Researcher: The target is the Bacteroidota protein annotated as bifunctional glucose-6-phosphate/mannose-6-phosphate isomerase C-terminal domain-containing protein, possibly just one domain of it. The site is a largely helical surface mixing hydrophobic and charged side chains.

Target sequence: MLFHYRLIDLGFEEGVKSAIKLLDKNEKKIRKEAVRVAKKLNKKTPVIYGCAGYEGAAVRFRQQLNENAKVLCWHHVIPEMNHNELVGWTQKGKYAVVFLRNENDYERNQMRIDINKKIISQHAKTIIEIFSKGESAIENTLYLIHLCDWVSFYLSEIRKVDATEVKVIDYLKSELGK

Starting 75-residue, three-helix minibinder: HERYRKVNMFRILEVQKKRIRRQYKDAPSDSDRDELVFLALLSFIASFPRYRDRYGDKEAESLLESFFKFFRKRR

Here is the predicted structure of the unmutated complex.
Amino acid sequence: MLFHYRLIDLGFEEGVKSAIKLLDKNEKKIRKEAVRVAKKLNKKTPVIYGCAGYEGAAVRFRQQLNENAKVLCWHHVIPEMNHNELVGWTQKGKYAVVFLRNENDYERNQMRIDINKKIISQHAKTIIEIFSKGESAIENTLYLIHLCDWVSFYLSEIRKVDATEVKVIDYLKSELGK
Amino acid sequence: HERYRKVNMFRILEVQKKRIRRQYKDAPSDSDRDELVFLALLSFIASFPRYRDRYGDKEAESLLESFFKFFRKRR
Repeated sequence: MLFHYRLIDLGFEEGVKSAIKLLDKNEKKIRKEAVRVAKKLNKKTPVIYGCAGYEGAAVRFRQQLNENAKVLCWHHVIPEMNHNELVGWTQKGKYAVVFLRNENDYERNQMRIDINKKIISQHAKTIIEIFSKGESAIENTLYLIHLCDWVSFYLSEIRKVDATEVKVIDYLKSELGK
Repeated sequence: HERYRKVNMFRILEVQKKRIRRQYKDAPSDSDRDELVFLALLSFIASFPRYRDRYGDKEAESLLESFFKFFRKRR
């Protein structure tokens, strides 16, 4: 998984500092959105689609939901999902589909995502769009990651599970160290 | 009423610290380790203003510099 090799460049440290300011400025808004999203995910299987190069954010969100909220879910990326997984949307179910998007994405990609939503909405009642924010790739990526991290923690509270508990991982490590 | 009101930045910081340590230790390859740890550390440092409020300016700046030193070694 080669996610964001462009995030580490000559302006990386300045980009991180700028992202910290962006997230601090938007903290209240981010937390309100995260609570809203977590409530919509509850009692459903999350399906995460990363757009605009957001594969790493999608992977992290999946893993955060697994570990913090104790829920199985999956992710895919656009456009590749259009060539395989989209065909599989044939049965209705308790899915909550999350698109990770950028408002400045290429117009053809925006149109593609809108078509995907139309198709998927026939089979999933919950469609959620999370738009990134920022002027740089690092800002936009951190915005999504930070918001989605909050979602996973809020969902853990809604589900009444302990986000810090990883006994099954501890057990696995114990068995492997024998 | 929901129990999500107990989620706060300090709890997130503690969970992220434990997760970063585990992911770094357990990574199956350097490439996978770098990518996942990178995202985890960026999310942790994105909470920097709250970290500064809890631990003070000197400690927070030391953390940020240590974070940047980590990625400088990866270049």

Modeller: All structures and binding effects here are predictions, not experimental findings. Each variant is compared with the incumbent, the best design so far.

Researcher: Can I order tyrosine in place of both Arg22 and Ala40 without losing binding?

Modeller: Yes, predicted binding holds steady. Tyr22 rests against target Lys173 as arginine did, and position 40 makes no steady contact either way. The incumbent stays.

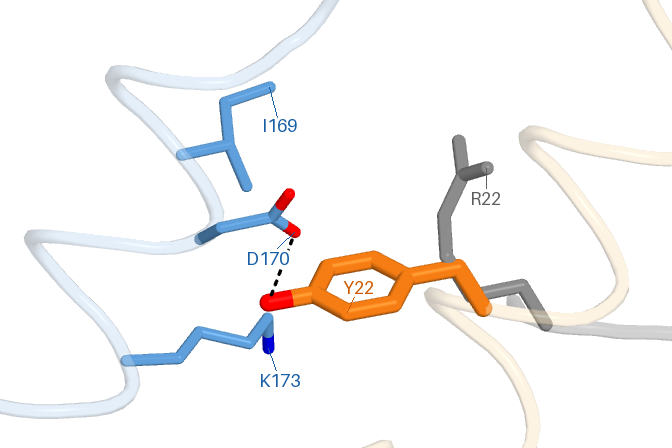
Tyrosine in place of Arg22 near target Lys173, with old side chains gray, new ones orange and target residues blue. Here and below, any dashes link polar atoms that lie close in one sampled model; a bond that most other predictions lack is treated as absent in the text.

Researcher: Will the target be bound less tightly with methionine in place of Leu39 and proline in place of Arg72?

Modeller: Yes, far less tightly, the prediction says, with no reliable pose. Leu39 lay against target Phe3 and Gly56, and Arg72 paired with target Glu13. Proline cannot form that salt bridge and may disrupt the third helix, though methionine could also contribute.

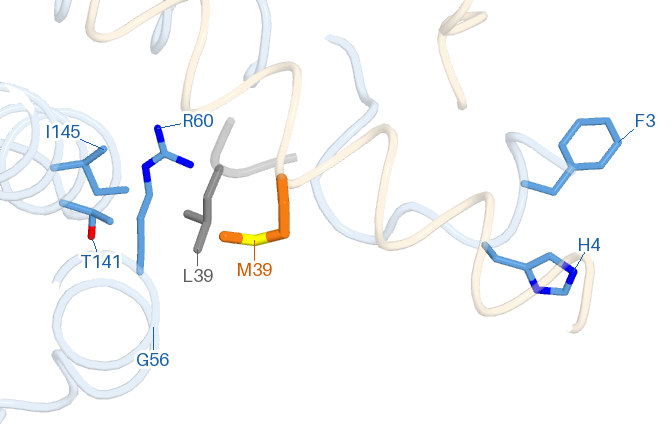
Methionine in place of Leu39, near target Phe3, Gly56 and Arg60.

Researcher: Is the variant with phenylalanine in place of Met9 and glutamine in place of Glu35 predicted to bind more strongly?

Modeller: Yes, it appears to. Phe9 keeps methionine's contact with target Trp150, plausibly a good partner for a ring, and adds Glu27. Gln35 gives up target Met1 and Leu2, only grazing His4. Neither mutation earns sole credit, and both enter the incumbent.

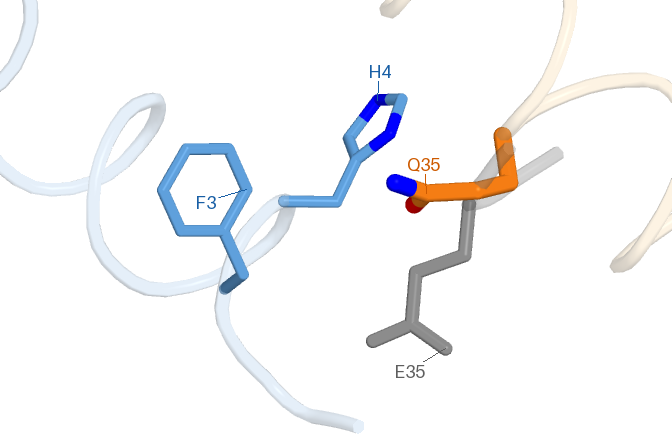
Glutamine in place of Glu35, near target Phe3 and His4.

Researcher: Are isoleucine in place of Leu64, tyrosine in place of Phe68 and valine in place of Phe71 favourable or unfavourable?

Modeller: Strongly unfavourable in the model, which finds no dependable pose. The original third-helix residues covered target Phe12, Glu13, Val16, Lys17 and Ile20. An added hydroxyl and two beta-branched side chains, which suit helices less well, may spoil that fit.

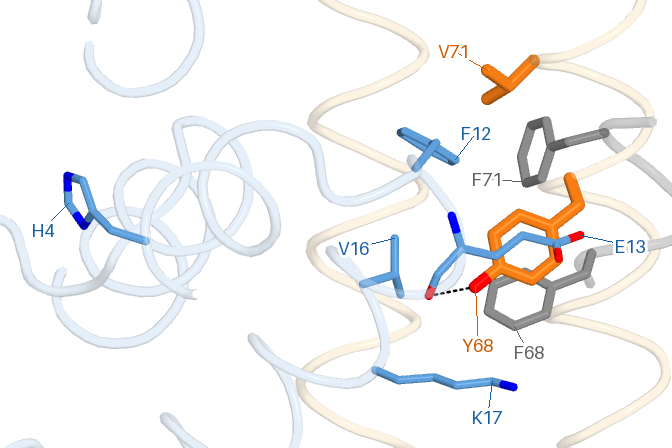
Tyrosine in place of Phe68 and valine in place of Phe71, near target Phe12, Val16 and Lys17.

Researcher: Can I safely order methionine in place of Ile12 and arginine in place of Val15?

Modeller: Yes, binding is expected to improve. Met12 keeps target Phe153 and trades Trp150 for Asn68 and Ala163, perhaps through its flexible reach. Arg15 keeps target Thr164 but leaves Phe153. The pose shifts, pairing binder Glu2 with target Arg31, so the gain may be distributed. Both mutations carry forward.

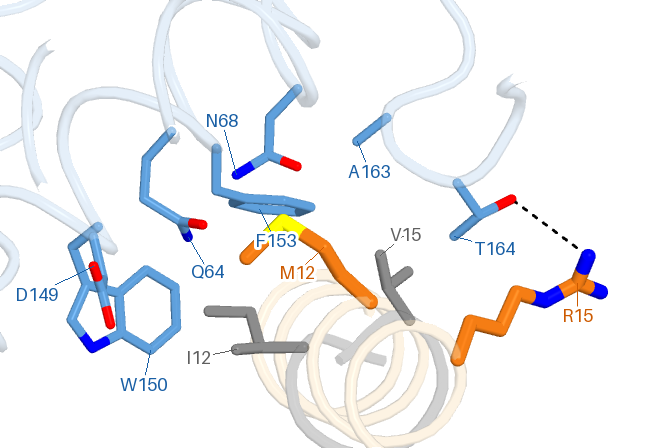
Methionine in place of Ile12 and arginine in place of Val15, near target Asn68, Phe153 and Thr164.

Researcher: Will binding weaken with tyrosine in place of Gln35 and asparagine in place of Leu39?

Modeller: Yes, predicted binding falls sharply. Tyr35 gains target Tyr5, while Asn39 loses leucine's light touch on target Arg60, and the pose shifts. The contacts explain little; asparagine may destabilise the second helix.

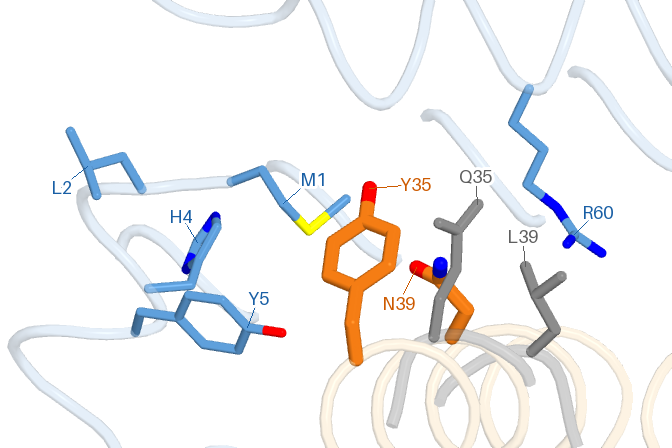
Tyrosine in place of Gln35 and asparagine in place of Leu39, near target Tyr5 and Arg60.

Researcher: Is binding predicted to strengthen with tyrosine in place of Glu2, glutamine in place of Arg15 and phenylalanine in place of Arg72?

Modeller: No, it appears much weaker, without a credible pose. Arg15 had touched target Thr164, while Glu2 and Arg72 formed salt bridges to target Arg31 and Glu13. Uncharged rings replace neither bridge, a plausible cause.

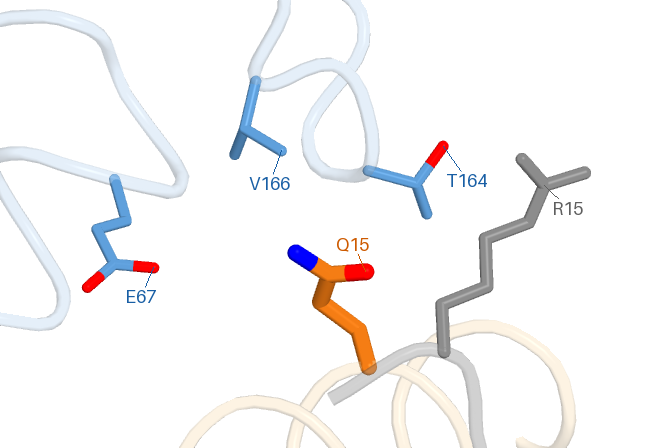
Glutamine in place of Arg15, near target Glu67, Thr164 and Val166.

Researcher: State whether serine in place of Asn8 with leucine in place of Phe38 is favourable.

Modeller: Unfavourable, as modelled. Position 8 still touches target Phe153, but Leu38 meets target Arg60 whereas phenylalanine met Phe3 and His4. Losing ring packing may matter, although serine's effect is not separated.

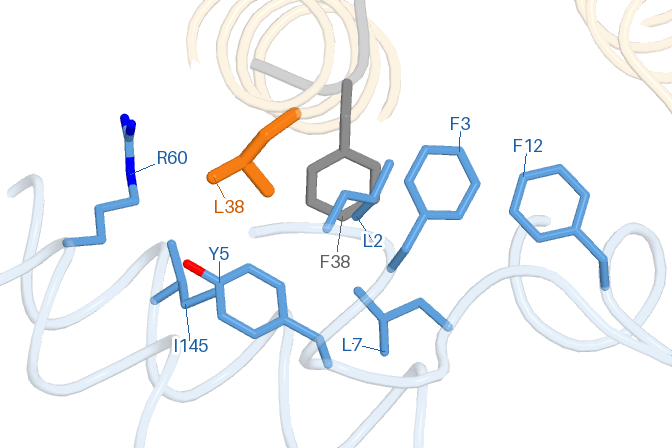
Leucine in place of Phe38, near target Phe3, Tyr5 and Arg60.

Researcher: Can I order alanine in place of Arg15, proline in place of Asp34 and histidine in place of Phe68 without losing binding?

Modeller: No, expect a steep drop; no pose is trustworthy. Arg15 touched target Thr164, Asp34 hydrogen-bonded to target Tyr5, and Phe68 covered the patch around target Val16. Proline may strain the helix, and histidine is probably too polar for that patch.

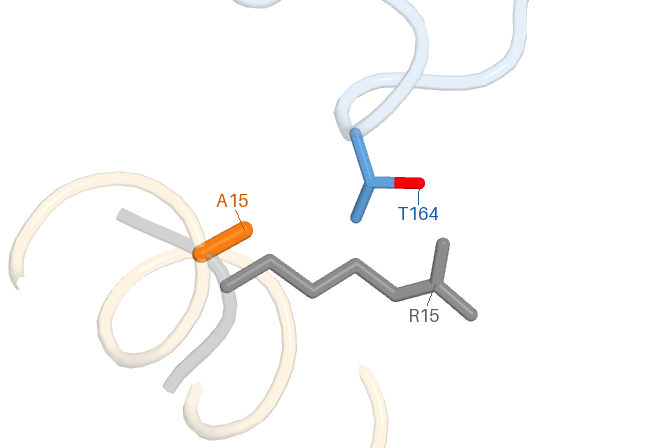
Alanine in place of Arg15, near target Thr164.

Researcher: Will the target be held less tightly with phenylalanine in place of Leu42 and methionine in place of Phe71?

Modeller: Yes, much less tightly in the model. Phe42 keeps target Ile145 and exchanges Arg60 for Leu7, Ile138, Thr141 and Leu142. Met71 keeps target Phe12 but loses Ile8. Binder Ile45 also leaves target Ile20, so the added bulk may displace neighbouring packing.

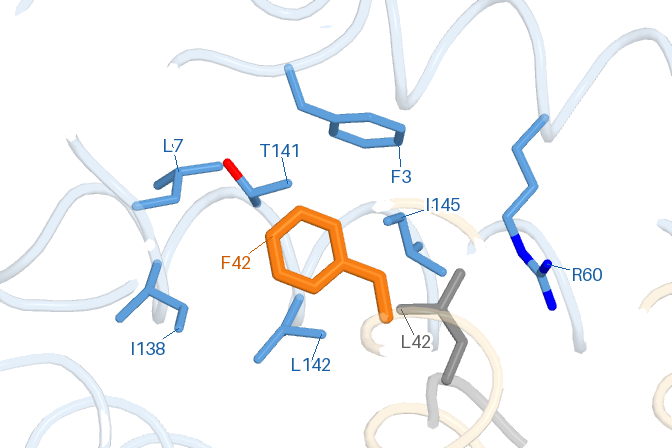
Phenylalanine in place of Leu42, near target Leu7, Leu142 and Ile145.

Researcher: Is the variant with methionine in place of both Asn8 and Arg75 predicted to bind more strongly?

Modeller: No, it appears far weaker. Position 8 retains target Phe153, while the binder's tail loses its hydrogen bond to the backbone of target Asp9. Target Asp24 swaps binder Pro49 for a salt bridge with Arg52. These modest changes hardly explain the drop.

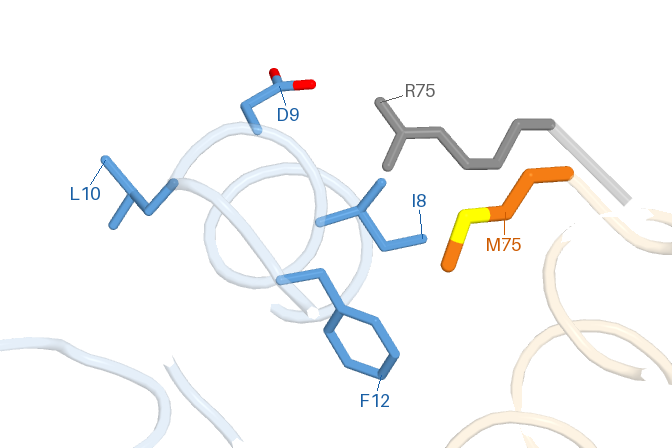
Methionine in place of Arg75, near target Asp9 and Phe12.

Researcher: Are serine in place of His1, lysine in place of Arg15 and alanine in place of Arg75 favourable?

Modeller: Favourable, by prediction, and all three join the incumbent. Position 1 still lacks steady contact, Lys15 keeps target Thr164, and Ala75 forfeits the bond to target Asp9, which therefore looks dispensable. Binder Phe38 gains target Leu2 and Tyr5, possibly an indirect benefit.

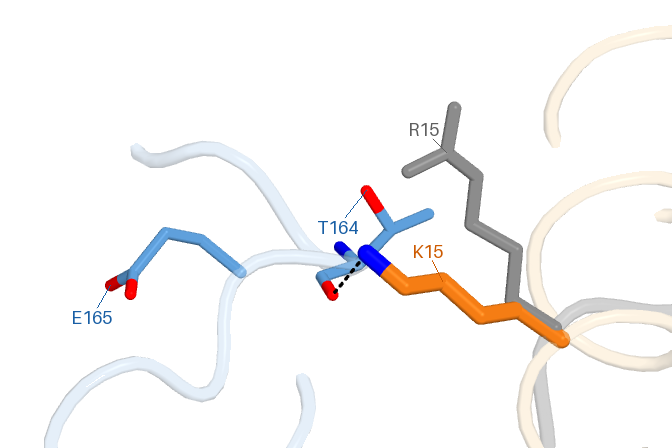
Lysine in place of Arg15, near target Thr164 and Glu165.

Researcher: Can I safely order tyrosine in place of both Lys6 and Gln35, with asparagine in place of Leu39?

Modeller: No, computed binding drops heavily. Tyr6 removes a like-charge pairing with target Arg31, hydrogen-bonds to Glu27 and touches Trp150. Tyr35 merely brushes target Val59, and Asn39's backbone bonds to target Arg60. However, binder Glu2 loses target Tyr154, and binder Leu64 loses target Ile20. The mutations at 35 and 39 fared badly before and may mask any benefit.

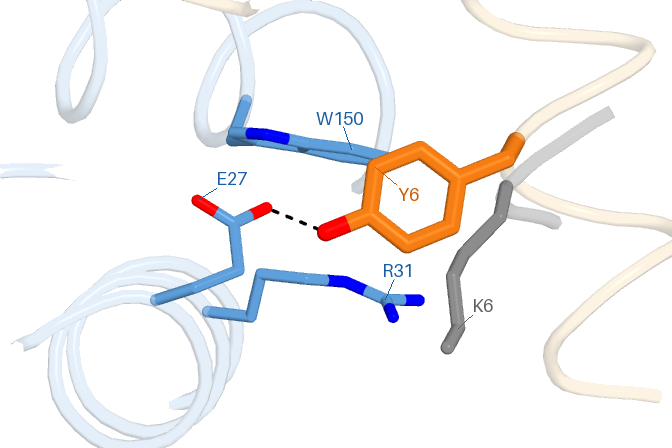
Tyrosine in place of Lys6, near target Glu27, Arg31 and Trp150.

Researcher: Will binding weaken with isoleucine in place of Met12 and glutamine in place of Arg52?

Modeller: Yes, greatly, according to the model, and the pose becomes uncertain. Isoleucine may not match methionine's reach to target Asn68 and Ala163, and glutamine cannot keep arginine's salt bridge with target Asp24. Either could be responsible.

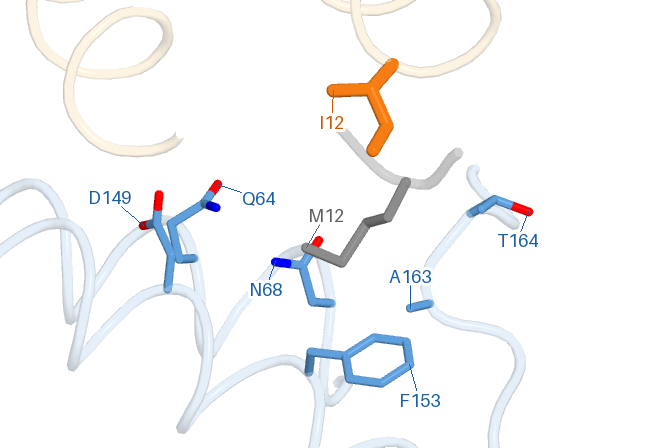
Isoleucine in place of Met12, near target Asn68, Phe153 and Ala163.

Researcher: Is binding predicted to strengthen with proline in place of Leu13, arginine in place of Ser43 and valine in place of Ala46?

Modeller: No, it appears far weaker. Pro13 loses leucine's faint contacts and probably distorts the first helix. Arg43 loses serine's hydrogen bond to target Arg60, which it may repel. Val46 rests on target His146 without alanine's backbone bond. The pose shifts, breaking binder Glu2's salt bridge.

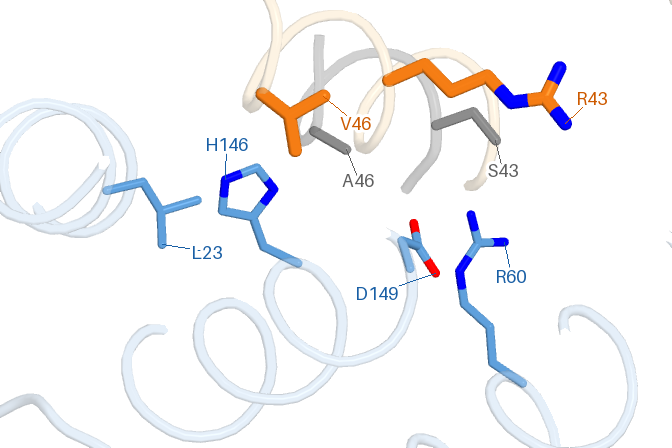
Valine in place of Ala46 and arginine in place of Ser43, near target Arg60 and His146.

Researcher: State whether isoleucine in place of Arg5, lysine in place of Arg19 and tyrosine in place of Ala46 are favourable.

Modeller: Strongly unfavourable, as computed. Ile5 touches target Trp150 and Phe153 but sacrifices the salt bridge to Glu157. Lys19 still pairs with target Glu67 but loses Val166. Tyr46 trades the backbone bond to target His146 for packing, and the pose shifts, perhaps from crowding.

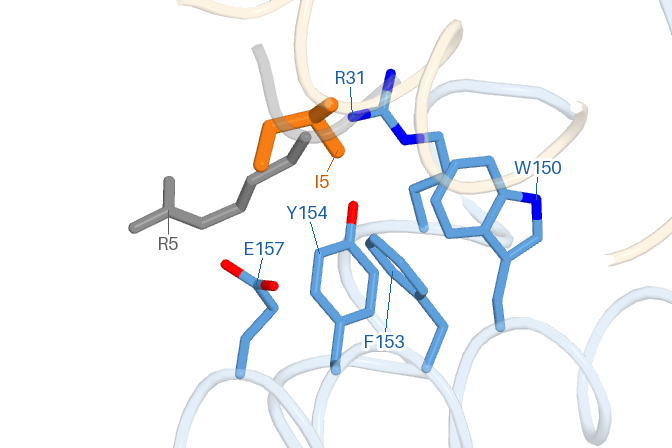
Isoleucine in place of Arg5, near target Trp150, Phe153 and Glu157.

Researcher: Can I order aspartate in place of Glu2, asparagine in place of Ala46 and lysine in place of Pro49 without losing binding?

Modeller: No, predicted binding drops, and the pose changes. Asp2, perhaps too short, loses target Arg31 and Tyr154, and Asn46 loses target His146. Lys49 forms a salt bridge with target Asp24, which proline only touched, but this apparently cannot compensate.

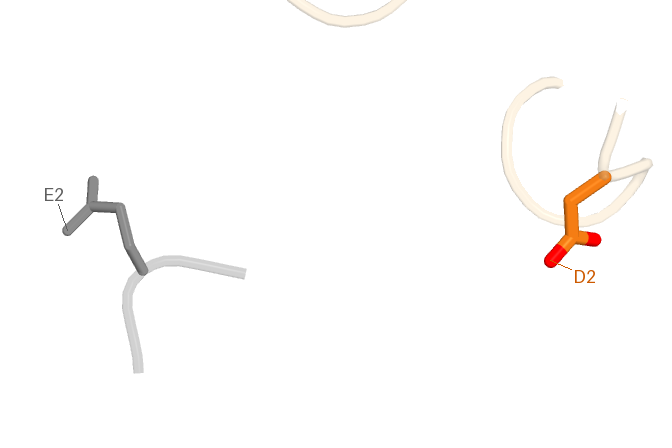
Aspartate in place of Glu2, with no target residue close enough to draw.

Researcher: Will the target be bound less tightly with asparagine in place of Leu39 and leucine in place of Pro49?

Modeller: Yes, far less tightly by prediction. In a different pose, Asn39 moves from target Arg60 to Gly56, and Leu49 leaves target Asp24 for Ile20 and His146. Leucine at 39 may support the binder's fold, and proline may shape the helix.

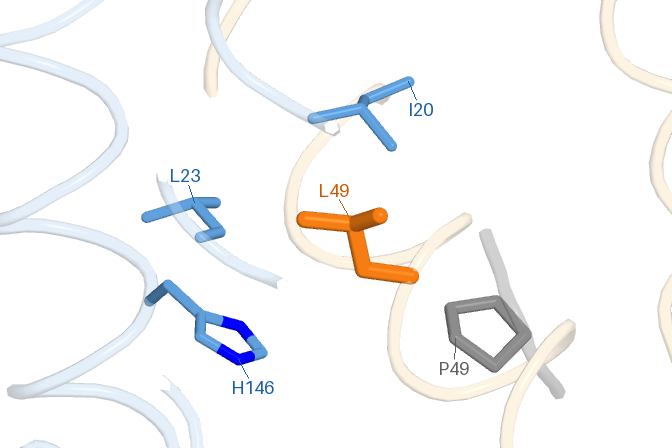
Leucine in place of Pro49, near target Ile20, Leu23 and His146.

Researcher: Which design is best overall?

Modeller: The incumbent carrying Ser1, Phe9, Met12, Lys15, Gln35 and Ala75. It has a confident modelled interface and is predicted to bind far better than the start.

Final sequence: SERYRKVNFFRMLEKQKKRIRRQYKDAPSDSDRDQLVFLALLSFIASFPRYRDRYGDKEAESLLESFFKFFRKRA

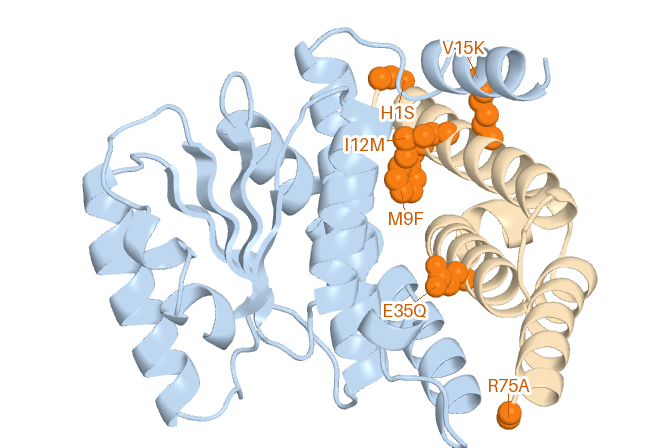
The final complex, with the target pale blue, the binder pale orange and side chains differing from the start as orange spheres.

Researcher: What does this target want from a binder?

Modeller: The predictions favour hydrophobic packing from all three helices, though grouped mutations leave individual contributions uncertain. On the first, aromatic Phe9 and flexible Met12 cover the region around target Trp150 and Phe153. On the others, Phe38, Phe68 and Phe71 gather around target Phe12, Leu42 meets target Ile145, and Leu64 meets target Ile20.

They also favour complementary charges: binder Glu2, Arg5, Arg19, Arg52 and Arg72 pair with target Arg31, Glu157, Glu67, Asp24 and Glu13, respectively. Small Ser43 and Ala46 suit target Arg60 and His146.

They argue against new helical prolines, enlarging position 46, and replacing Pro49, Phe68 or Leu39, despite that leucine's slight contact. Extra contacts are a poor guide when the pose or existing pairings are disturbed.